Reading a nanobody interface on HypA

A phenylalanine sits near the end of a helix in HypA, a hydrogenase maturation factor from Eggerthella. Around it lie other greasy side chains, with an arginine just beyond and glutamates on another helix. This is the site for our binder, a nanobody. Every structure and outcome here is a computed prediction, and none comes from an experiment.

The target sequence: MHEMALVHNVVEAVLEHAEDIGAKEVGAVLLTIGEGRDVVESFMQGLFAFLARGTVAERAKLVIRRVPYTVRCTCCGTVFPLNVRNASTWVCPHCAAERQYRLHAGMEFTIDRIQVVGDARLEQVG

The starting nanobody: QVQLVESGGGLVQAGASLRLSCAASGSIDSGSRYVYGWYRQAPGKQRELVAAIFGGDDTTNYADSVKGRFTISRDRAKNMVYLQMNSLKPEDTAVYYCNFAEFRRGPYTESWGQGTQVTVSS

Backbone model:
Amino acid sequence: MHEMALVHNVVEAVLEHAEDIGAKEVGAVLLTIGEGRDVVESFMQGLFAFLARGTVAERAKLVIRRVPYTVRCTCCGTVFPLNVRNASTWVCPHCAAERQYRLHAGMEFTIDRIQVVGDARLEQVG
Amino acid sequence: QVQLVESGGGLVQAGASLRLSCAASGSIDSGSRYVYGWYRQAPGKQRELVAAIFGGDDTTNYADSVKGRFTISRDRAKNMVYLQMNSLKPEDTAVYYCNFAEFRRGPYTESWGQGTQVTVSS
């Protein structure tokens, strides 16, 4: 999925949520993106700002957290980190099985939290 | 609906320059937000964003691999979008696609050209 579709979906979700709860300003949008997702983060930031202009999310910060790319050994069940650019990491550290693993984590794209700014008593900053 | 036609691709040597053109035709809704983009797809790879130019203010954004070498621009009167590619490398070899995306609450639409081949020999 291209960054344009991903960011569009984020903006739509943020605005729908803000409408549902009557928010006057969105302060932050917290995303989790796995390190296995090959995305251009600077473009995502720019497109979000562009699409959010003139909305309650105009000043929102887009905060991105990355999740390490990890796999589970299909031979022994050990979860271990894997660097796709370093073949020495393609071996299970527990049982030495080579290239015998399945994705465990690191391909996520999720909206974790939408933080709103409104009444001073309800103000939240992530 | 917006239609896009690319031109300007070809075979060049490393270090050369090319300018790609994208002719856009059709109508854009008044007040919509839109983005023109250049994407490329090398053999065996996924299509990737190269450069984008945002409607309204013409703010630009680039993939790291092309920053400082490629420039996206547009001619609003002619409905043309350009990609100036300087200091070309063999790894820039790909089919280059013009893209138009139009955003509104709810609707998201994209239009793609058919692509133009760029081949950079060493």
């Amino acid at each position: 999925m291209h960054e344009m579709a991903l960011v569009h979906n984020v903006v739509e979700a943020v605005l729908e949520h803000a409408e549902d709860i009557g928010a006057k300003e969105v302060g932050a949008v917290l995303l989790t993106i796995g390190e296995g997702r090959d995305v251009v983060e600077s473009f995502m930031q720019g497109l979000f700002a562009f699409l959010a202009r003139g909305t309650v999310a105009e000043r929102a910060k887009l905060v991105i957290r990355r999740v390490p790319y990890t796999v589970r050994c299909t031979c022994c069940g050990t979860v271990f980190p894997l660097n796709v650019r370093n073949a020495s990491t393609w071996v299970c550290p527990h049982c030495a099985a080579e290239r015998q693993y399945r994705l465990h984590a690191g391909m996520e794209f999720t909206i974790d939290r939408i933080q709103v700014v409104g009444d001073a008593r309800l103000e939240q900053v992530g | 609906q917006v239609q896009l036609v690319e031109s300007g691709g070809g075979l060049v040597q490393a270090g050369a320059s090319l300018r790609l053109s994208c002719a856009a035709s059709g109508s854009i809704d008044s007040g919509s937000r839109y983005v023109y983009g250049w994407y490329r797809q090398a053999p065996g790879k996924q299509r990737e964003l190269v450069a984008a130019i945002f409607g309204g203010d013409d703010t630009t954004n680039y993939a790291d691999s092309v920053k400082g070498r490629f420039t996206i621009s547009r001619d609003r009167a002619k409905n043309m979008v350009y990609l100036q590619m300087n200091s070309l490398k063999p790894e820039d070899t790909a089919v280059y696609y013009c893209n138009f995306a139009e955003f509104r609450r709810g609707p998201y639409t994209e239009s793609w050209g058919q692509g133009t081949q760029v081949t950079v020999s060493s």

Numbering runs sequentially along each chain, without an antibody scheme. That phenylalanine is the target's Phe50. Each round edits the best nanobody so far, the working design, and is judged against it.

We begin in CDR3 with Gly106Arg and Pro107Ser. The glycine's backbone hydrogen-bonds to target Glu12, and the proline grazes target His8. How do these edits affect predicted affinity? It increases, and both enter the working design. Arg106 keeps the backbone bond, Ser107 still grazes His8, and binder Arg105 now packs against Glu12. Added positive charge may suit this acidic helix, or the loop may settle better without proline.

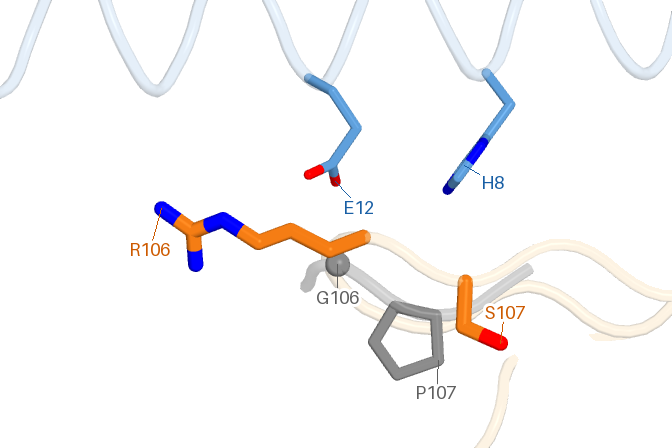
Gly106Arg and Pro107Ser beside target His8 and Glu12, with old side chains gray, new ones orange and target residues blue. These views use one predicted model apiece and draw its polar contacts as dashes; the text goes by what most predictions agree on, which may be fewer bonds.

Now take Gly55Ile and Asn61Tyr in CDR2. Gly55 brushes target Phe50, while Asn61 hydrogen-bonds to target Ser42 and Phe43 and rests against the latter's ring. What affinity change is expected? None to speak of, so the working design stands. Ile55 makes little contact, and Tyr61 trades the hydrogen bonds for packing on target Val40 and Phe43, perhaps an even exchange.

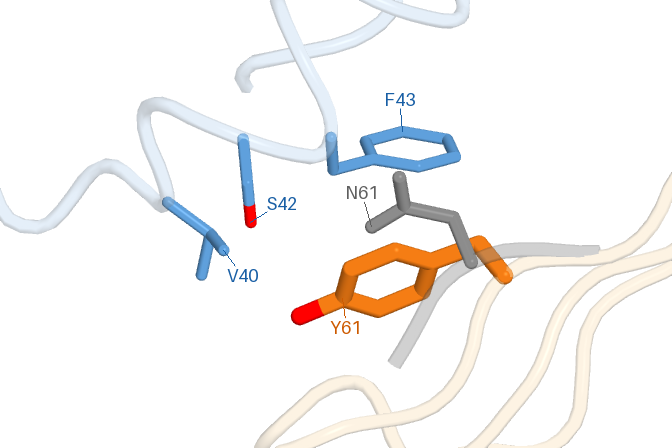
Asn61Tyr with target Val40, Ser42 and Phe43.

Consider Arg104Asn and Arg105Leu. Arg104 bonds through its backbone to target His8; Arg105 forms a salt bridge with target Glu12 and lies against it and Leu15. What is the predicted verdict? Unfavorable: weaker binding. Asn104 only skims His8, and Leu105 finds no lasting contact. Removing positive charge opposite an acidic helix is a plausible cause.

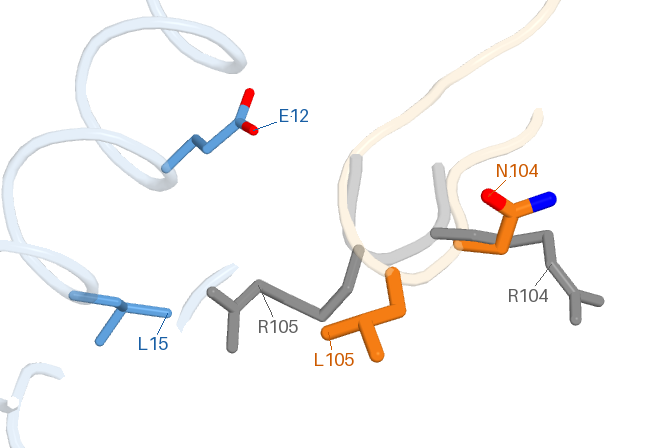
Arg105Leu and Arg104Asn with target Glu12 and Leu15.

Next come Phe54Glu and Arg106Gly. Phe54 lies across target Phe43, Gly46, Leu47 and Phe50, and Arg106 has its backbone bond to target Glu12. Is this a favorable change? No, binding is predicted to weaken. Gly106 preserves the bond, but Glu54 packs only against Phe50. A carboxylate is probably costly to bury on this oily patch, though the lost arginine may also matter.

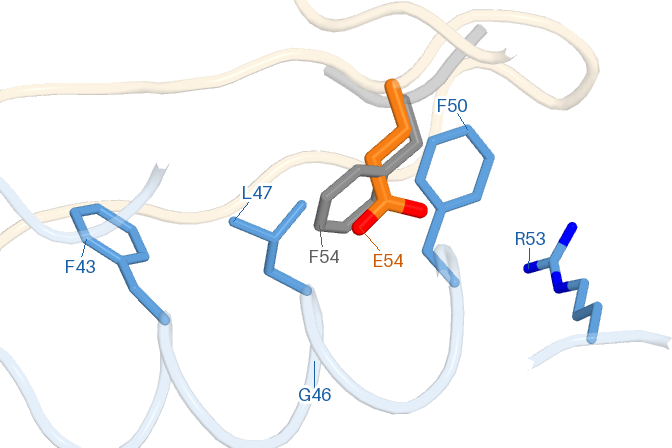
Phe54Glu with target Phe43, Gly46, Leu47, Phe50 and Arg53.

Try Phe103Gly with Tyr108Val. Phe103 touches target Met4, His8, Leu47 and Leu51, and Tyr108 covers target Met4, Ala5 and His8. What happens to computed affinity? It falls sharply. The nanobody can no longer be placed with confidence, so we have no new contacts to read. Together, these rings probably anchor CDR3.

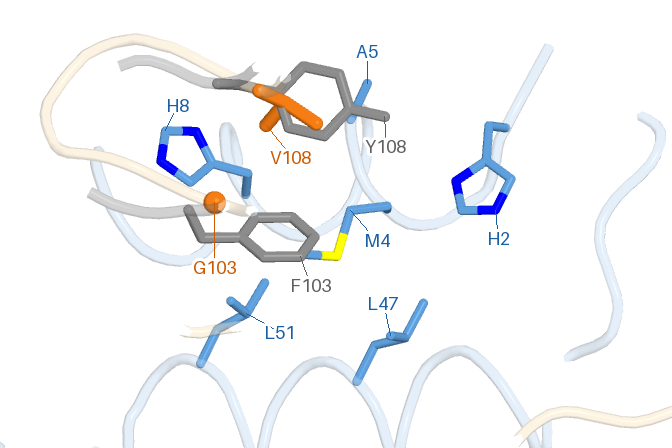
Tyr108Val and Phe103Gly with target Met4, Ala5, His8, Leu47 and Leu51.

Return to CDR2 for Gly55Leu and Asn61Gly. Gly55 is at the edge of target Phe50, and Asn61 holds target Ser42 and Phe43. What change should we expect in affinity? A decrease. Leu55 adds little, Gly61 hardly reaches Phe43, and binder Arg33 loses part of its hold on the target. Unlike the earlier tyrosine, glycine offers no packing to replace the hydrogen bonds, which may explain the difference.

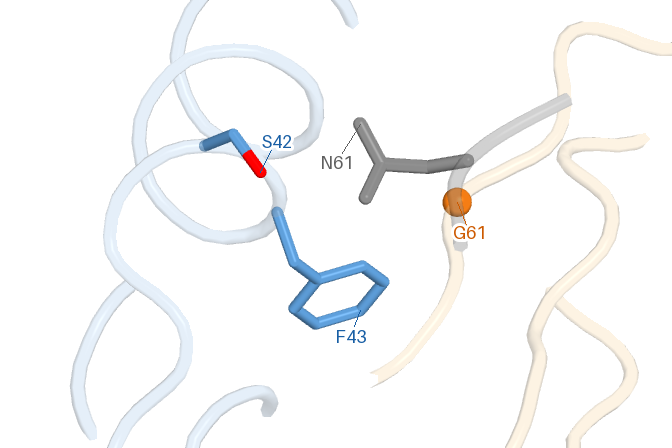
Asn61Gly with target Ser42 and Phe43.

Now pair Arg33Met with Phe54His. Arg33, in CDR1, both packs against target Phe50, Leu51 and Arg53 and hydrogen-bonds to their backbone; Phe54 covers the patch from target Phe43 to Phe50. What is the verdict on binding? Much weaker, by prediction. Met33 packs on Phe50 and Leu51 without the bonds, and His54 retains only Phe50. Helix ends expose backbone carbonyls that arginine can satisfy and methionine cannot, and histidine may be too polar for its patch.

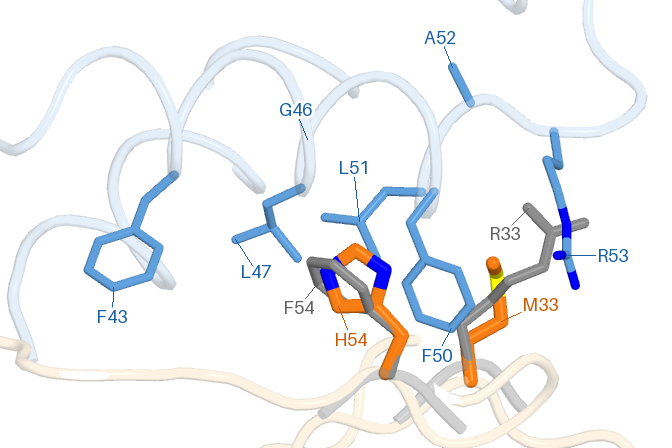
Arg33Met and Phe54His with target Phe43, Leu47, Phe50, Leu51 and Arg53.

Take Ala101Ile and Ser107His, where the old residues lightly touch target Met4 and His8, respectively. Would you call these edits favorable? The prediction says no: binding weakens. Ile101 does pack on Met4, and His107 remains peripheral, but binder Arg33 and Asn61 lose some of their contacts. Extra bulk may nudge the whole nanobody out of position.

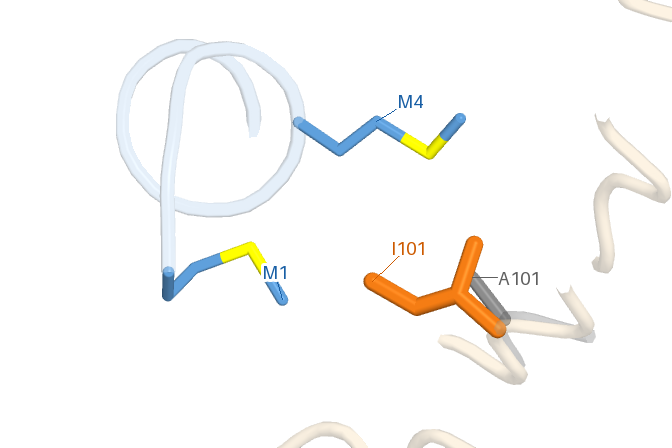
Ala101Ile with target Met1 and Met4.

Consider Ala52Tyr and Tyr108Phe. Binder Ala52 sits against target Phe43, and Tyr108 against target Met4, Ala5 and His8. How does modelled affinity respond? It increases, and both edits join the working design. Tyr52 reaches target Leu47 as well as Phe43, while Phe108 keeps the same partners without a hydroxyl. Binder Leu49 gains Met4, binder Ala63 gains Phe43 and the Ser107 backbone bonds to His8, although Phe54 leaves Phe43 and Arg33 stops packing on target Leu51. Fuller hydrophobic coverage is a likely reason, but neither edit can claim it alone.

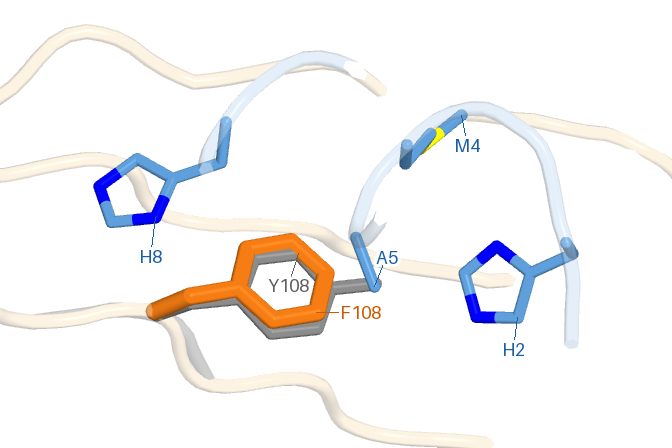
Tyr108Phe with target His2, Met4, Ala5 and His8.

Next are Tyr34Pro and Arg104Ser. Tyr34 just brushes target Phe50, and the Arg104 backbone bonds to target His8. What is the expected change in affinity? A large decrease. Both contacts survive, so they do not explain it. Proline may distort the strand beside binder Arg33, and losing the arginine's charge could contribute.

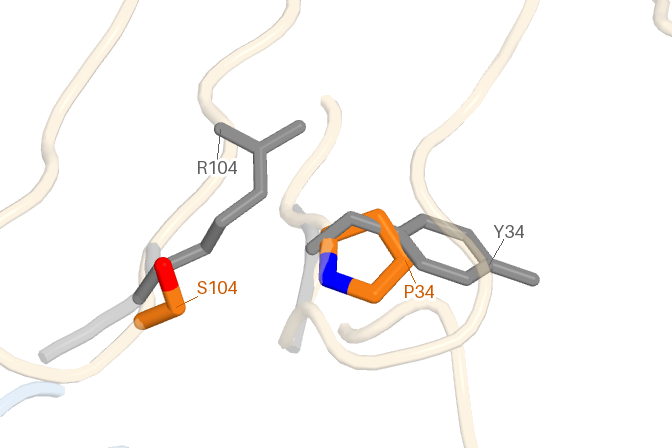
Arg104Ser and Tyr34Pro, with no target residue near enough to be drawn.

Now try Arg104Asn with Phe108Leu. Arg104 has its backbone bond to target His8, and Phe108 spans target Met4, Ala5 and His8. What verdict does the prediction give? Unfavorable: weaker binding. Asn104 drops the bond, Leu108 loses Met4, and binder Arg105 no longer packs on target Glu12 and Leu15. Leucine may be too small to stand in for the ring, though this asparagine has accompanied a loss before.

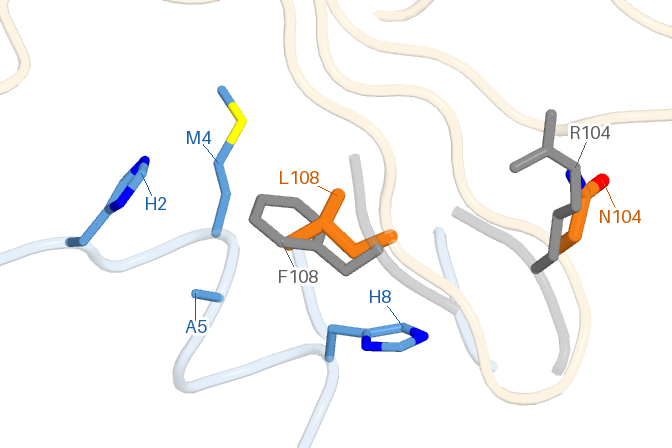
Phe108Leu and Arg104Asn with target His2, Met4, Ala5 and His8.

Turn to Ile28Thr and Phe54Leu. Ile28, in CDR1, has no stable contact with the target, and Phe54 now rests on target Leu47 and Phe50. Is this pair favorable? Yes, predicted binding strengthens, and both edits are carried forward. Thr28 stays clear of the target and Leu54 packs only on Phe50, so contacts do not explain the gain. Unlike glutamate and histidine, leucine keeps the position nonpolar, and with binder Tyr52 now nearby a ring may be unnecessary.

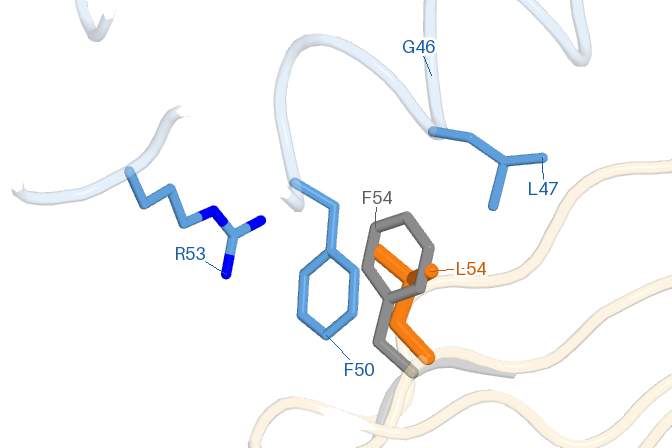
Phe54Leu with target Gly46, Leu47, Phe50 and Arg53.

Take Asn99His and Phe103Trp. Asn99 grazes target Met4, while Phe103 fits against target Met4, His8 and Leu51. What is the effect on predicted affinity? It decreases. His99 packs on Met4, but Trp103 loses it, and the backbones of binder Arg104 and Ser107 let go of His8. A new salt bridge from binder Arg106 to target Glu19 does not make up the difference. The larger ring may displace the loop.

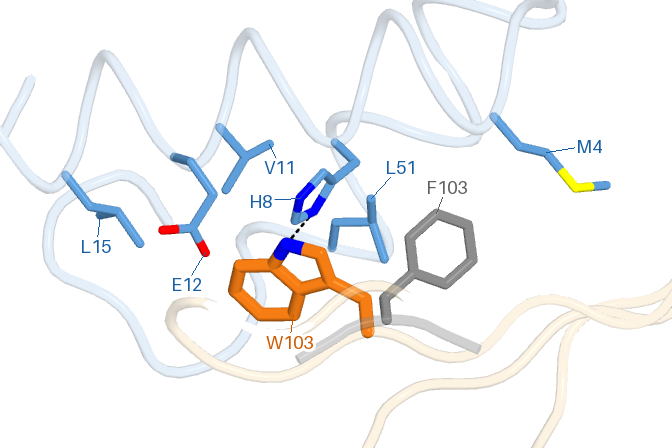
Phe103Trp with target Met4, His8, Val11, Glu12, Leu15 and Leu51.

Consider Arg105Ser and Phe108Ala. Arg105 pairs with target Glu12 and leans on target Leu15, and Phe108 covers target Met4, Ala5 and His8. What do we expect of affinity? A steep decrease. Ser105 scarcely reaches Glu12, Ala108 scarcely reaches His8, and binder Ser107 loses its backbone bond. Such short side chains probably leave both the charged and the greasy parts of this helix unserved.

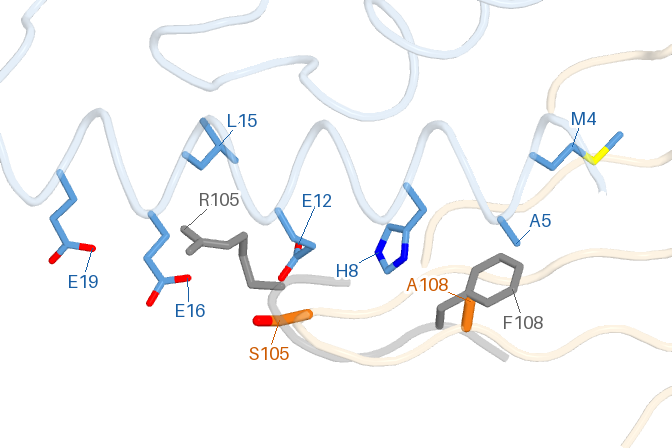
Arg105Ser and Phe108Ala with target Met4, Ala5, His8, Glu12 and Leu15.

Now for Arg33Phe and Arg105His. Arg33 packs and hydrogen-bonds at target Phe50 and Arg53, and Arg105 makes the salt bridge to target Glu12. What is the computed verdict? Unfavorable: weaker binding. Phe33 packs on target Phe50 and Leu51 but, like methionine, cannot donate side-chain hydrogen bonds. His105, shorter and mostly uncharged, only grazes Glu12. Either loss could be responsible.

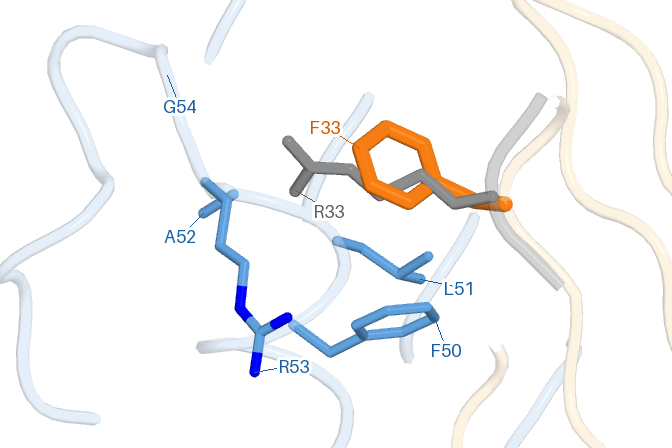
Arg33Phe with target Phe50, Leu51, Ala52, Arg53 and Gly54.

Take Tyr52Trp and Arg105Ala. Tyr52 lies on target Phe43 and Leu47, and Arg105 on target Glu12 and Leu15. Could these edits be favorable? No, predicted binding is far weaker. Trp52 swaps Leu47 for target Gly46, Ala105 gives up the salt bridge, and binder Ser107 and Phe108 slip from target His8. Every replacement of Arg105 has accompanied a loss, so we cannot simply blame the tryptophan.

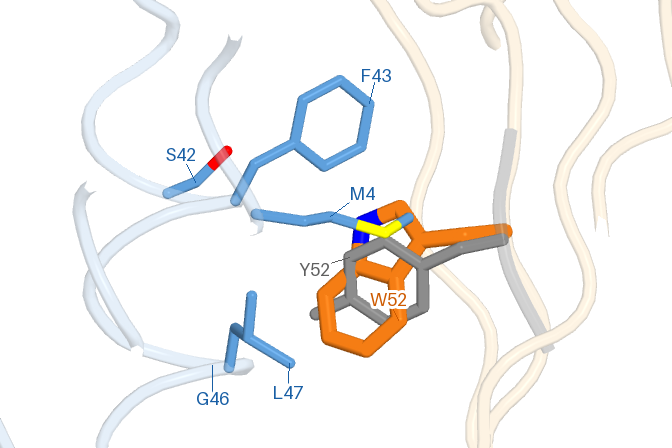
Tyr52Trp with target Met4, Ser42, Phe43, Gly46 and Leu47.

The best design overall carries Ile28Thr, Ala52Tyr, Phe54Leu, Gly106Arg, Pro107Ser and Tyr108Phe. It is predicted to bind far better than the start, with a confidently modelled interface.

Its sequence: QVQLVESGGGLVQAGASLRLSCAASGSTDSGSRYVYGWYRQAPGKQRELVAYILGGDDTTNYADSVKGRFTISRDRAKNMVYLQMNSLKPEDTAVYYCNFAEFRRRSFTESWGQGTQVTVSS

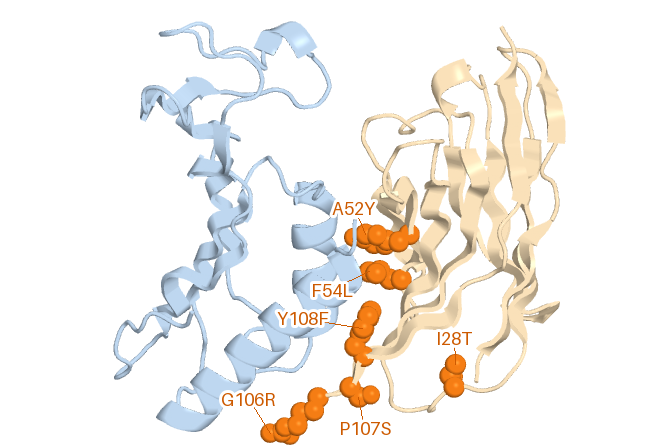
The final complex, with the target pale blue, the binder pale orange and the side chains that differ from the start as orange spheres.

So what does this target want? Remembering that every edit came in a pair, the predictions favor a hydrophobic center with polar contacts at its edges. Phenylalanines at binder positions 103 and 108 cover target Met4 and His8. Tyrosine at binder 52 and a nonpolar residue such as leucine at 54 serve target Phe43, Leu47 and Phe50. At the edges, binder Arg33 bonds to the backbone where the target's helix ends, Asp57 pairs with target Arg53, and Arg105 with target Glu12. Arginines at binder 104 and 106 bond through their backbones and keep the loop positive, while position 61 accepts asparagine or tyrosine.

The predictions argue against shrinking the CDR3 rings, stripping away these arginines, or putting polar residues at binder 54, glycine at 61 or proline at 34. Nor is bigger reliably better: designs with tryptophan at binder 52 or 103, or isoleucine at 101, all lose contacts elsewhere and are predicted to bind more weakly.